Side-chain replacements in a minibinder against a Microbacterium SixA phosphatase family protein

The binder covered a surface of the target, a SixA phosphatase family protein from Microbacterium, made largely of loops, rich in arginine and dotted with acidic and aromatic side chains. The 91-residue minibinder met it through helices 1 and 3 and the loop preceding helix 1. All structures and changes in binding were computed, not measured.

Target sequence: MIRLTIARHAKSDWSDGALSDHDRPLNRRGERDAPLMAARLTEADVHPAVLLSSTAVRALTTARVFGDALGLPVDARQDLYGASADELLSAATSSGADDVMIVAHDPGMTDLAGRLSRGRIDRMPTCAIATFAWETDDWTLVDAIEPASWDHLTPR

Starting binder sequence: RKLLGVNWDEVLPQAKEMIFDFLFAVPKVAEQIGRTPEEVERGFAEFVQRAMADKANREKTFGEFDQAWELLEEEDTEEARNLILEFLGLN

A model of the two together, with the target as the first chain:
Amino acid sequence: MIRLTIARHAKSDWSDGALSDHDRPLNRRGERDAPLMAARLTEADVHPAVLLSSTAVRALTTARVFGDALGLPVDARQDLYGASADELLSAATSSGADDVMIVAHDPGMTDLAGRLSRGRIDRMPTCAIATFAWETDDWTLVDAIEPASWDHLTPR
Amino acid sequence: RKLLGVNWDEVLPQAKEMIFDFLFAVPKVAEQIGRTPEEVERGFAEFVQRAMADKANREKTFGEFDQAWELLEEEDTEEARNLILEFLGLN
Repeated sequence: MIRLTIARHAKSDWSDGALSDHDRPLNRRGERDAPLMAARLTEADVHPAVLLSSTAVRALTTARVFGDALGLPVDARQDLYGASADELLSAATSSGADDVMIVAHDPGMTDLAGRLSRGRIDRMPTCAIATFAWETDDWTLVDAIEPASWDHLTPR
Repeated sequence: RKLLGVNWDEVLPQAKEMIFDFLFAVPKVAEQIGRTPEEVERGFAEFVQRAMADKANREKTFGEFDQAWELLEEEDTEEARNLILEFLGLN
């Protein structure tokens, strides 16, 4: 069985004009939401083998909170910064694992969640998590077949 | 694509995220500030165009809008509504 968990980073802070887009930290809402959603991951029995993240500070900070809760190191990837739905799925399929979690950005996250849920998920707000499971061992099939189960968790 | 009449290649990832988030929320914001969704969407399009035209301040301007909008979501106060109306040119 293949499992994919995708998460949009928690809310960022825009107030420091000296920081690049890549380096913006979480704001107060984001700092509150990340540990809340980490607790929901453990309550939902989500146990990925691999945790990937964009290198952007907002994504990596969110992913580190999730990693601490899951007992996993974060694999920070530059190619996940602003990644499209296809690039997100490609990162999962090339990970070498059957149970993968990715923390990255919109619009790629909403696009991918909508695609894999067959239109059931219309939006991935910041810090939202979508989990999918397929009855196959072949990553190349996940985009073609309906998931056996899926879930959508949001901070509000 | 030329959403809102701007060059999307010039819009940084965080700003793209904020813009798409707000467009999804237009019906709710319209109800909160007492305007039609069409007025809000048009005002927002004009706001984004103005922000993009001011290259030196565009990211600061997007951040200020996002902060006002977060305040509206957390605390639907007259102050928060007036800030959004001002940004949208609807006051």

Each mutant was built on the running best, initially the starting binder, and compared with it. Replacements always refer to the binder.

With Leu12Thr included, the binder was predicted to outbind the starting design. Both side chains, in the loop before helix 1, lay against target Asp21, but a small polar residue may suit that carboxylate better than leucine. The replacement was kept.

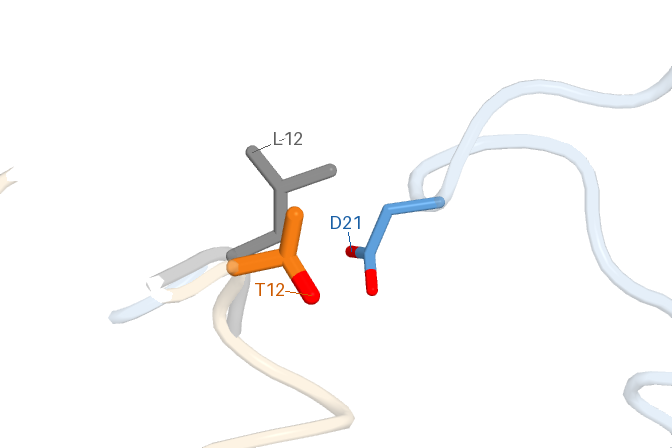
Leu12Thr beside target Asp21, with the old side chain gray, the new one orange and target residues blue. These views use one predicted model apiece and draw its polar contacts as dashes; a bond that most other predictions lack is treated as absent in the text.

In the Pro13Val/Asp66Ser mutant, predicted recognition of the target improved. In helix 1, proline had touched target Asp21 and Tyr81, whereas valine lay against Tyr81, Gly82 and His105. In helix 3, serine gave up aspartate's salt bridge to target Lys11 but stayed against Trp14. Their separate contributions were unresolved, and both were carried forward.

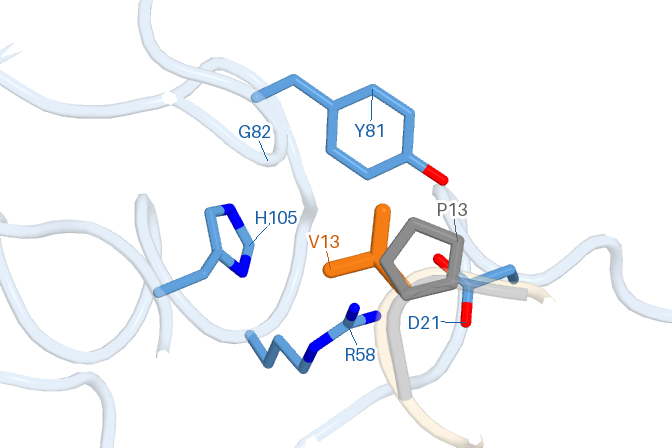
Pro13Val with target Tyr81, Gly82 and His105.

When Glu17Arg was made, predicted binding was far poorer, and the binder could not be placed reliably. Glu17, in helix 1, had formed salt bridges with target Arg8 and Arg58 and hydrogen bonds with His9 and the Asp106 backbone. A long cation would presumably be repelled there.

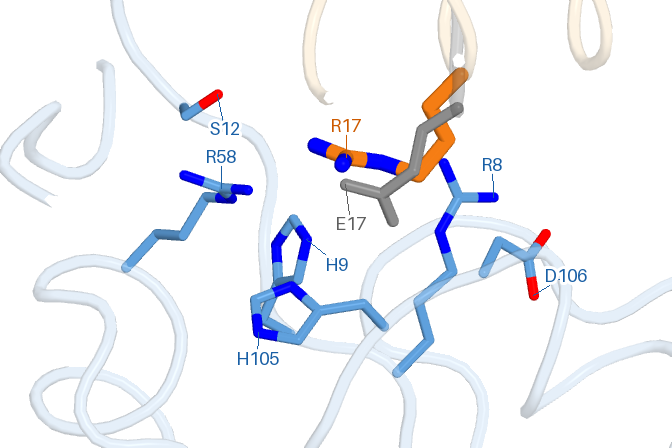
Glu17Arg with target Arg8, His9, Arg58 and Asp106.

Carrying Thr12Asn, the binder was expected to underperform the running best. Asparagine still touched target Asp21 but lacked the hydrogen bond that threonine made in the running best, suggesting that polarity alone was insufficient at this loop position.

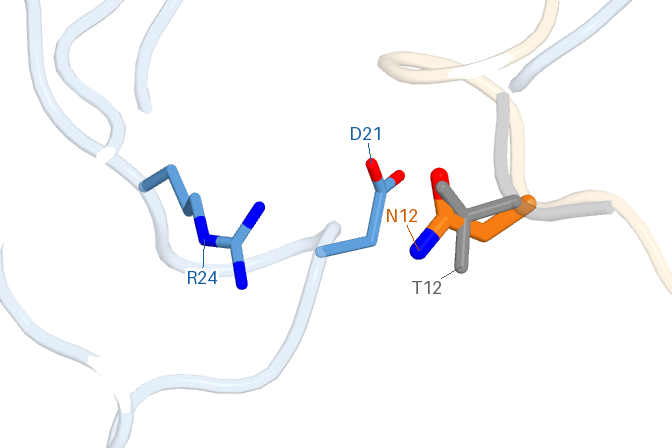
Thr12Asn with target Asp21 and Arg24.

In the Asp21Phe mutant, computed recognition was far poorer. Binder Asp21, in helix 1, had paired with target Arg8 and Arg123, despite lying near Asp106. The ring rested on target Arg123, Met124 and Pro125, which apparently could not compensate for the lost salt bridges.

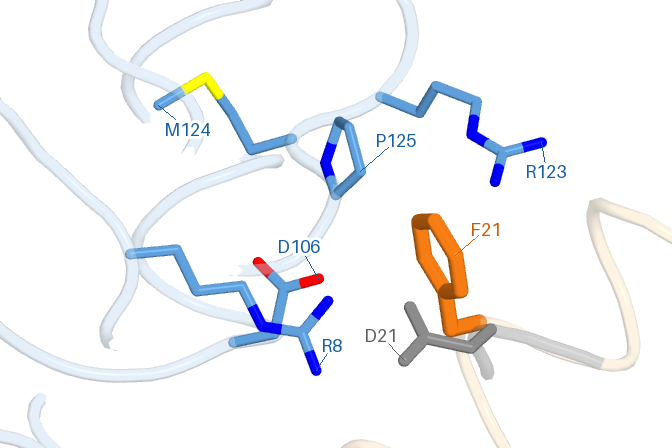
Asp21Phe with target Arg8, Arg123, Met124 and Pro125.

Once Gln14Leu was introduced, binding was predicted to be better. This helix 1 glutamine had hydrogen-bonded to target Ser12 and Arg24. Leucine packed against Ser12, Trp14, Arg24 and Arg58 and retained the backbone hydrogen bond to target Asp21. The indole and the arginine stems probably favored a nonpolar partner. This mutant became the running best.

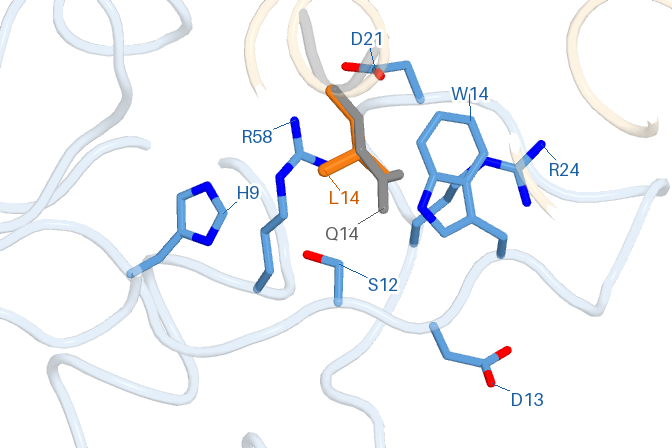
Gln14Leu among target Ser12, Trp14, Arg24 and Arg58.

With Gly63Trp present, the binder was predicted to fall short of the running best. The helix 3 glycine had only grazed target Trp14, while tryptophan contacted Trp14 and Ser15. Binder Ser66 lost its hydrogen bond to Trp14, and binder Leu14 its contact with target Arg24, so the bulk may have disturbed neighboring interactions.

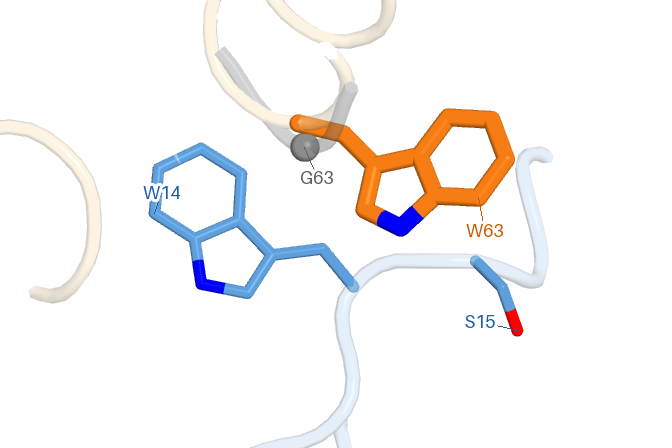
Gly63Trp with target Trp14 and Ser15.

In the Glu70Asp mutant, modelled recognition about equaled that of the running best. The shorter helix 3 acid kept the salt bridge to target Lys11 but no longer reached Asn27 or Arg29, so those contacts seemed dispensable. Glu70 stayed.

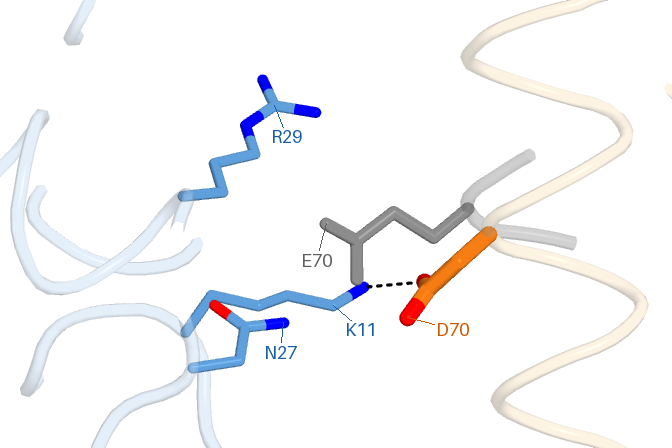
Glu70Asp with target Lys11, Asn27 and Arg29.

When Glu59His was made, predicted binding was comparable. Glu59, in helix 3, had sat near the like-charged target Asp21. Histidine packed against target Trp14 and Arg24, hydrogen-bonding to the former's backbone and to the latter. The loss of binder Leu14's contact with Arg24 may have offset these gains, and the replacement was not kept.

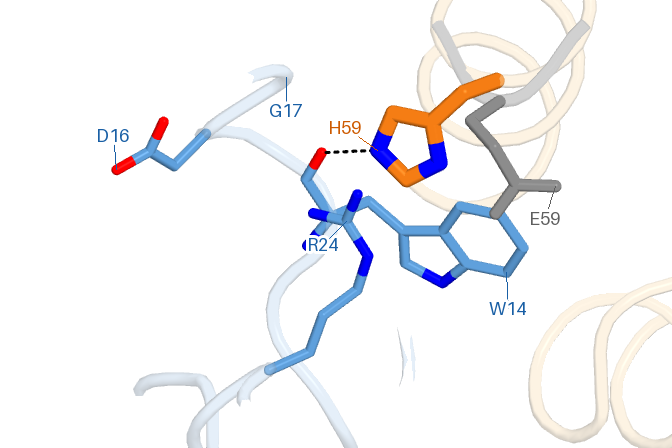
Glu59His with target Trp14 and Arg24.

Bearing Lys16Leu/Glu17Phe, the binder was expected to trail the running best by a wide margin, and no dependable complex emerged. Lys16, in helix 1, had rested on target Pro107. Phenylalanine could not reproduce Glu17's salt bridges, the likelier cause, although the replacements were not separated.

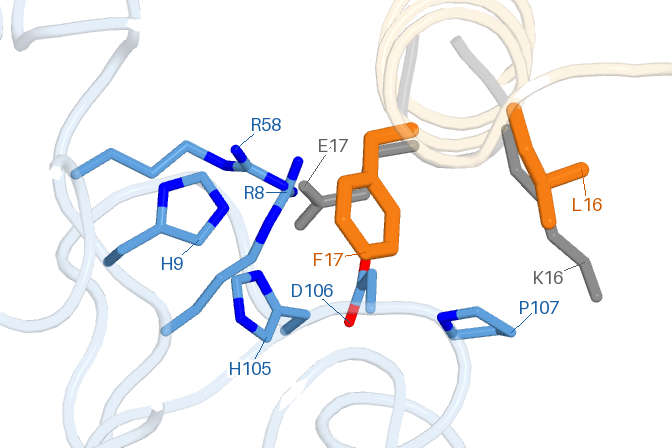
Lys16Leu/Glu17Phe with target Arg8, His9, Arg58 and Pro107.

In the Val13Ala/Glu17Ile mutant, predicted recognition was far poorer, with no trustworthy binding position. Alanine offered less surface than valine to target Tyr81, Gly82 and His105, and isoleucine offered no charge to Arg8 and Arg58. Either could have contributed, though the result matched the other losses of Glu17.

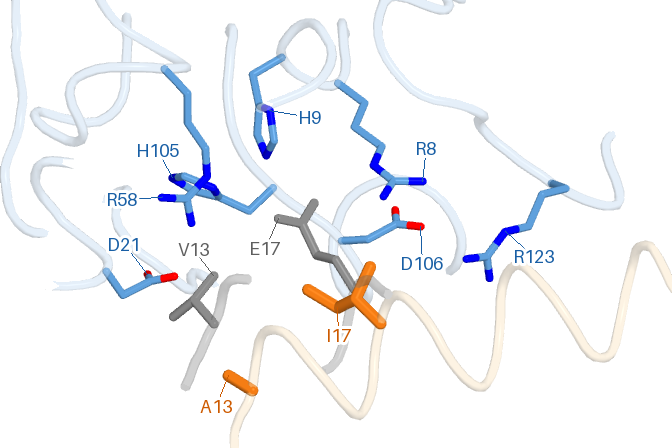
Val13Ala/Glu17Ile with target Arg8, His9, Arg58 and His105.

When Glu59Lys was introduced, binding was computed to be poorer. Lysine removed the like-charge pairing with target Asp21 and hydrogen-bonded to the target Leu19 backbone, but brought a positive charge near target Arg24. That repulsion, which a largely neutral histidine would avoid, may have been the costlier one.

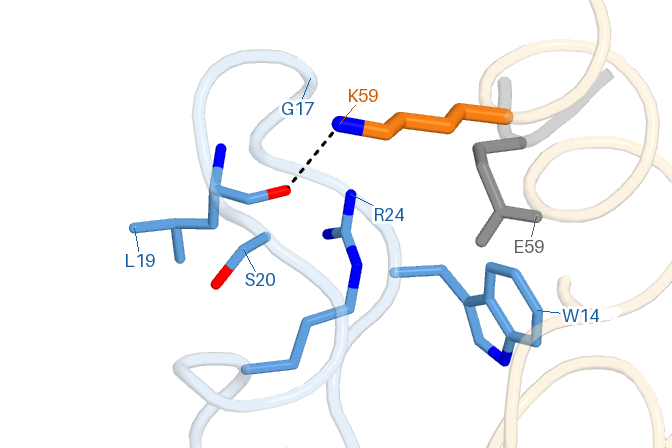
Glu59Lys with target Leu19 and Arg24.

With Phe20Tyr included, the binder was predicted to track the running best closely. Phenylalanine, in helix 1, had just brushed target Arg123, and tyrosine lay against Pro107 instead. The added hydroxyl formed no hydrogen bond with the target, and Phe20 was retained.

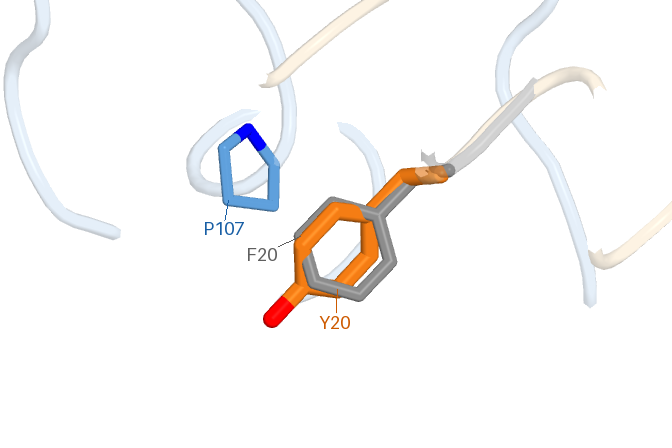
Phe20Tyr with target Pro107.

In the Gly63Val mutant, modelled recognition was poorer than in the running best. Valine packed against target Trp14 where glycine had hardly reached, but binder Glu17 lost packing with target Arg8, and binder Phe24 with target Asp122. As with tryptophan, added volume may have shifted the binder's seating.

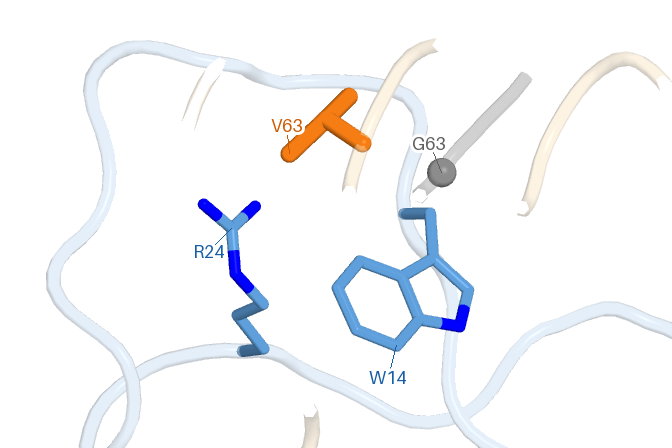
Gly63Val with target Trp14 and Arg24.

When Val13Ile was made, binding was expected to be comparable. Isoleucine met the same target residues as valine, Tyr81, Gly82 and His105, so the extra carbon seemed to be accommodated without benefit. Valine stayed.

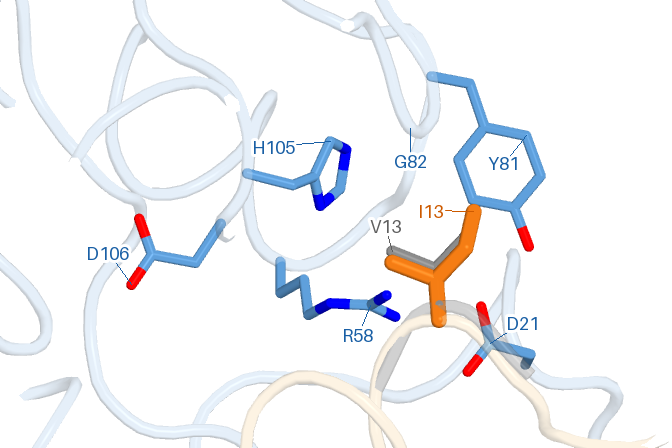
Val13Ile with target Tyr81, Gly82 and His105.

Carrying Glu59Arg/Glu70Asp, the binder was predicted to fall far below the running best. Arg59 packed on target Trp14, Gly17 and Arg24 and hydrogen-bonded to the Leu19 backbone, but placed its charge beside Arg24. Asp70 again reached only target Lys11, and binder Thr12 lost hold of target Asp21. Since Glu70Asp alone had changed little, arginine was the probable cause, alone or in combination.

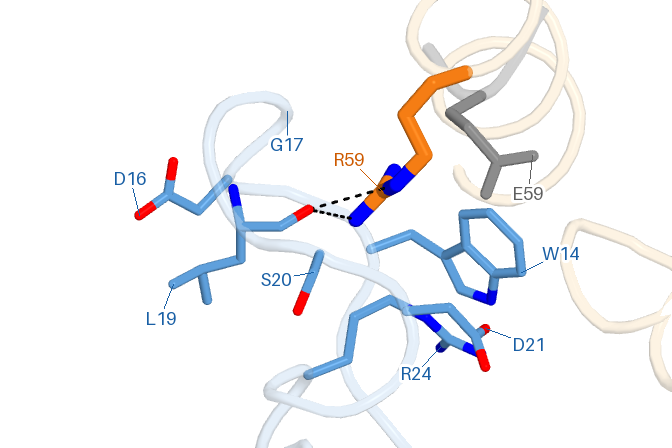
Glu59Arg with target Trp14, Gly17, Leu19 and Arg24.

In the Phe24Arg mutant, predicted recognition was about equal to that of the running best. The helix 1 ring had lain on target Asp122 and Arg123, whereas arginine contacted Thr110 and Arg123 and formed a salt bridge with Asp111. A nearby acid may explain why a cation was tolerated here. The replacement was not kept.

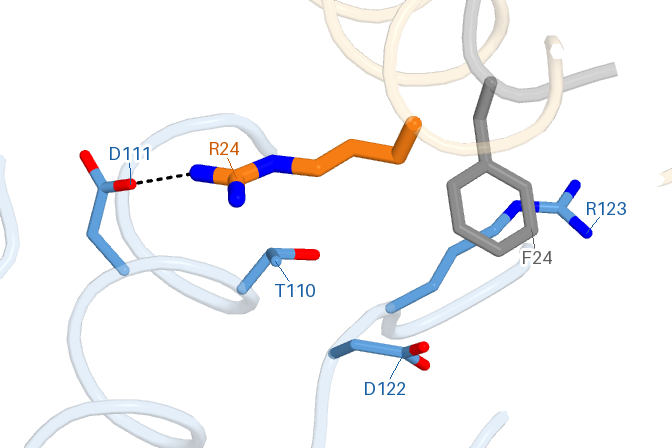
Phe24Arg with target Thr110, Asp111, Asp122 and Arg123.

The best design overall carried Leu12Thr/Pro13Val/Gln14Leu/Asp66Ser. Its interface was modelled with confidence, and its predicted binding was far better than that of the starting binder.

Final binder sequence: RKLLGVNWDEVTVLAKEMIFDFLFAVPKVAEQIGRTPEEVERGFAEFVQRAMADKANREKTFGEFSQAWELLEEEDTEEARNLILEFLGLN

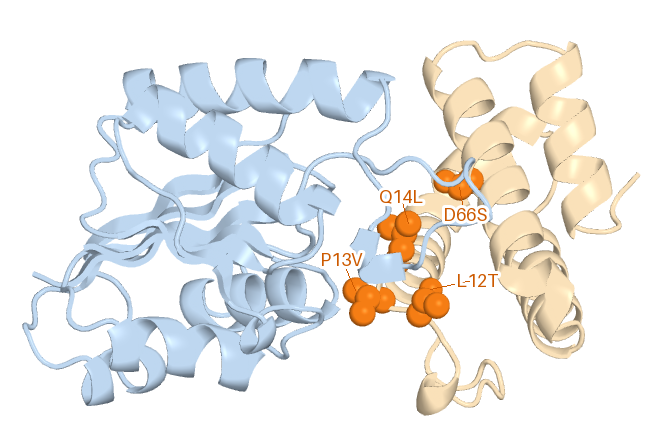
The final complex, with the target pale blue, the binder pale orange and side chains that differ from the start as orange spheres.

The predictions favored, above all, acidic side chains on helix 1: binder Glu17 facing target Arg8, His9 and Arg58, and binder Asp21 facing target Arg8 and Arg123. Nearby, they favored threonine at binder position 12 to hydrogen-bond with target Asp21, valine or isoleucine at 13 against target Tyr81 and His105, and leucine at 14 against target Trp14 and Arg24. On helix 3, binder Phe62 and Ser66 covered target Trp14, with glycine preferred at 63. Either acid served at binder position 70 opposite target Lys11, while binder Glu73 and Glu74 paired with target Arg29, and Glu74 with Arg32, though neither was varied. Binder positions 20 and 24 tolerated the alternatives tried. The models argued against removing the acids at binder positions 17 and 21, adding bulk at 63, and placing lysine or arginine at 59, even where doing so created new contacts.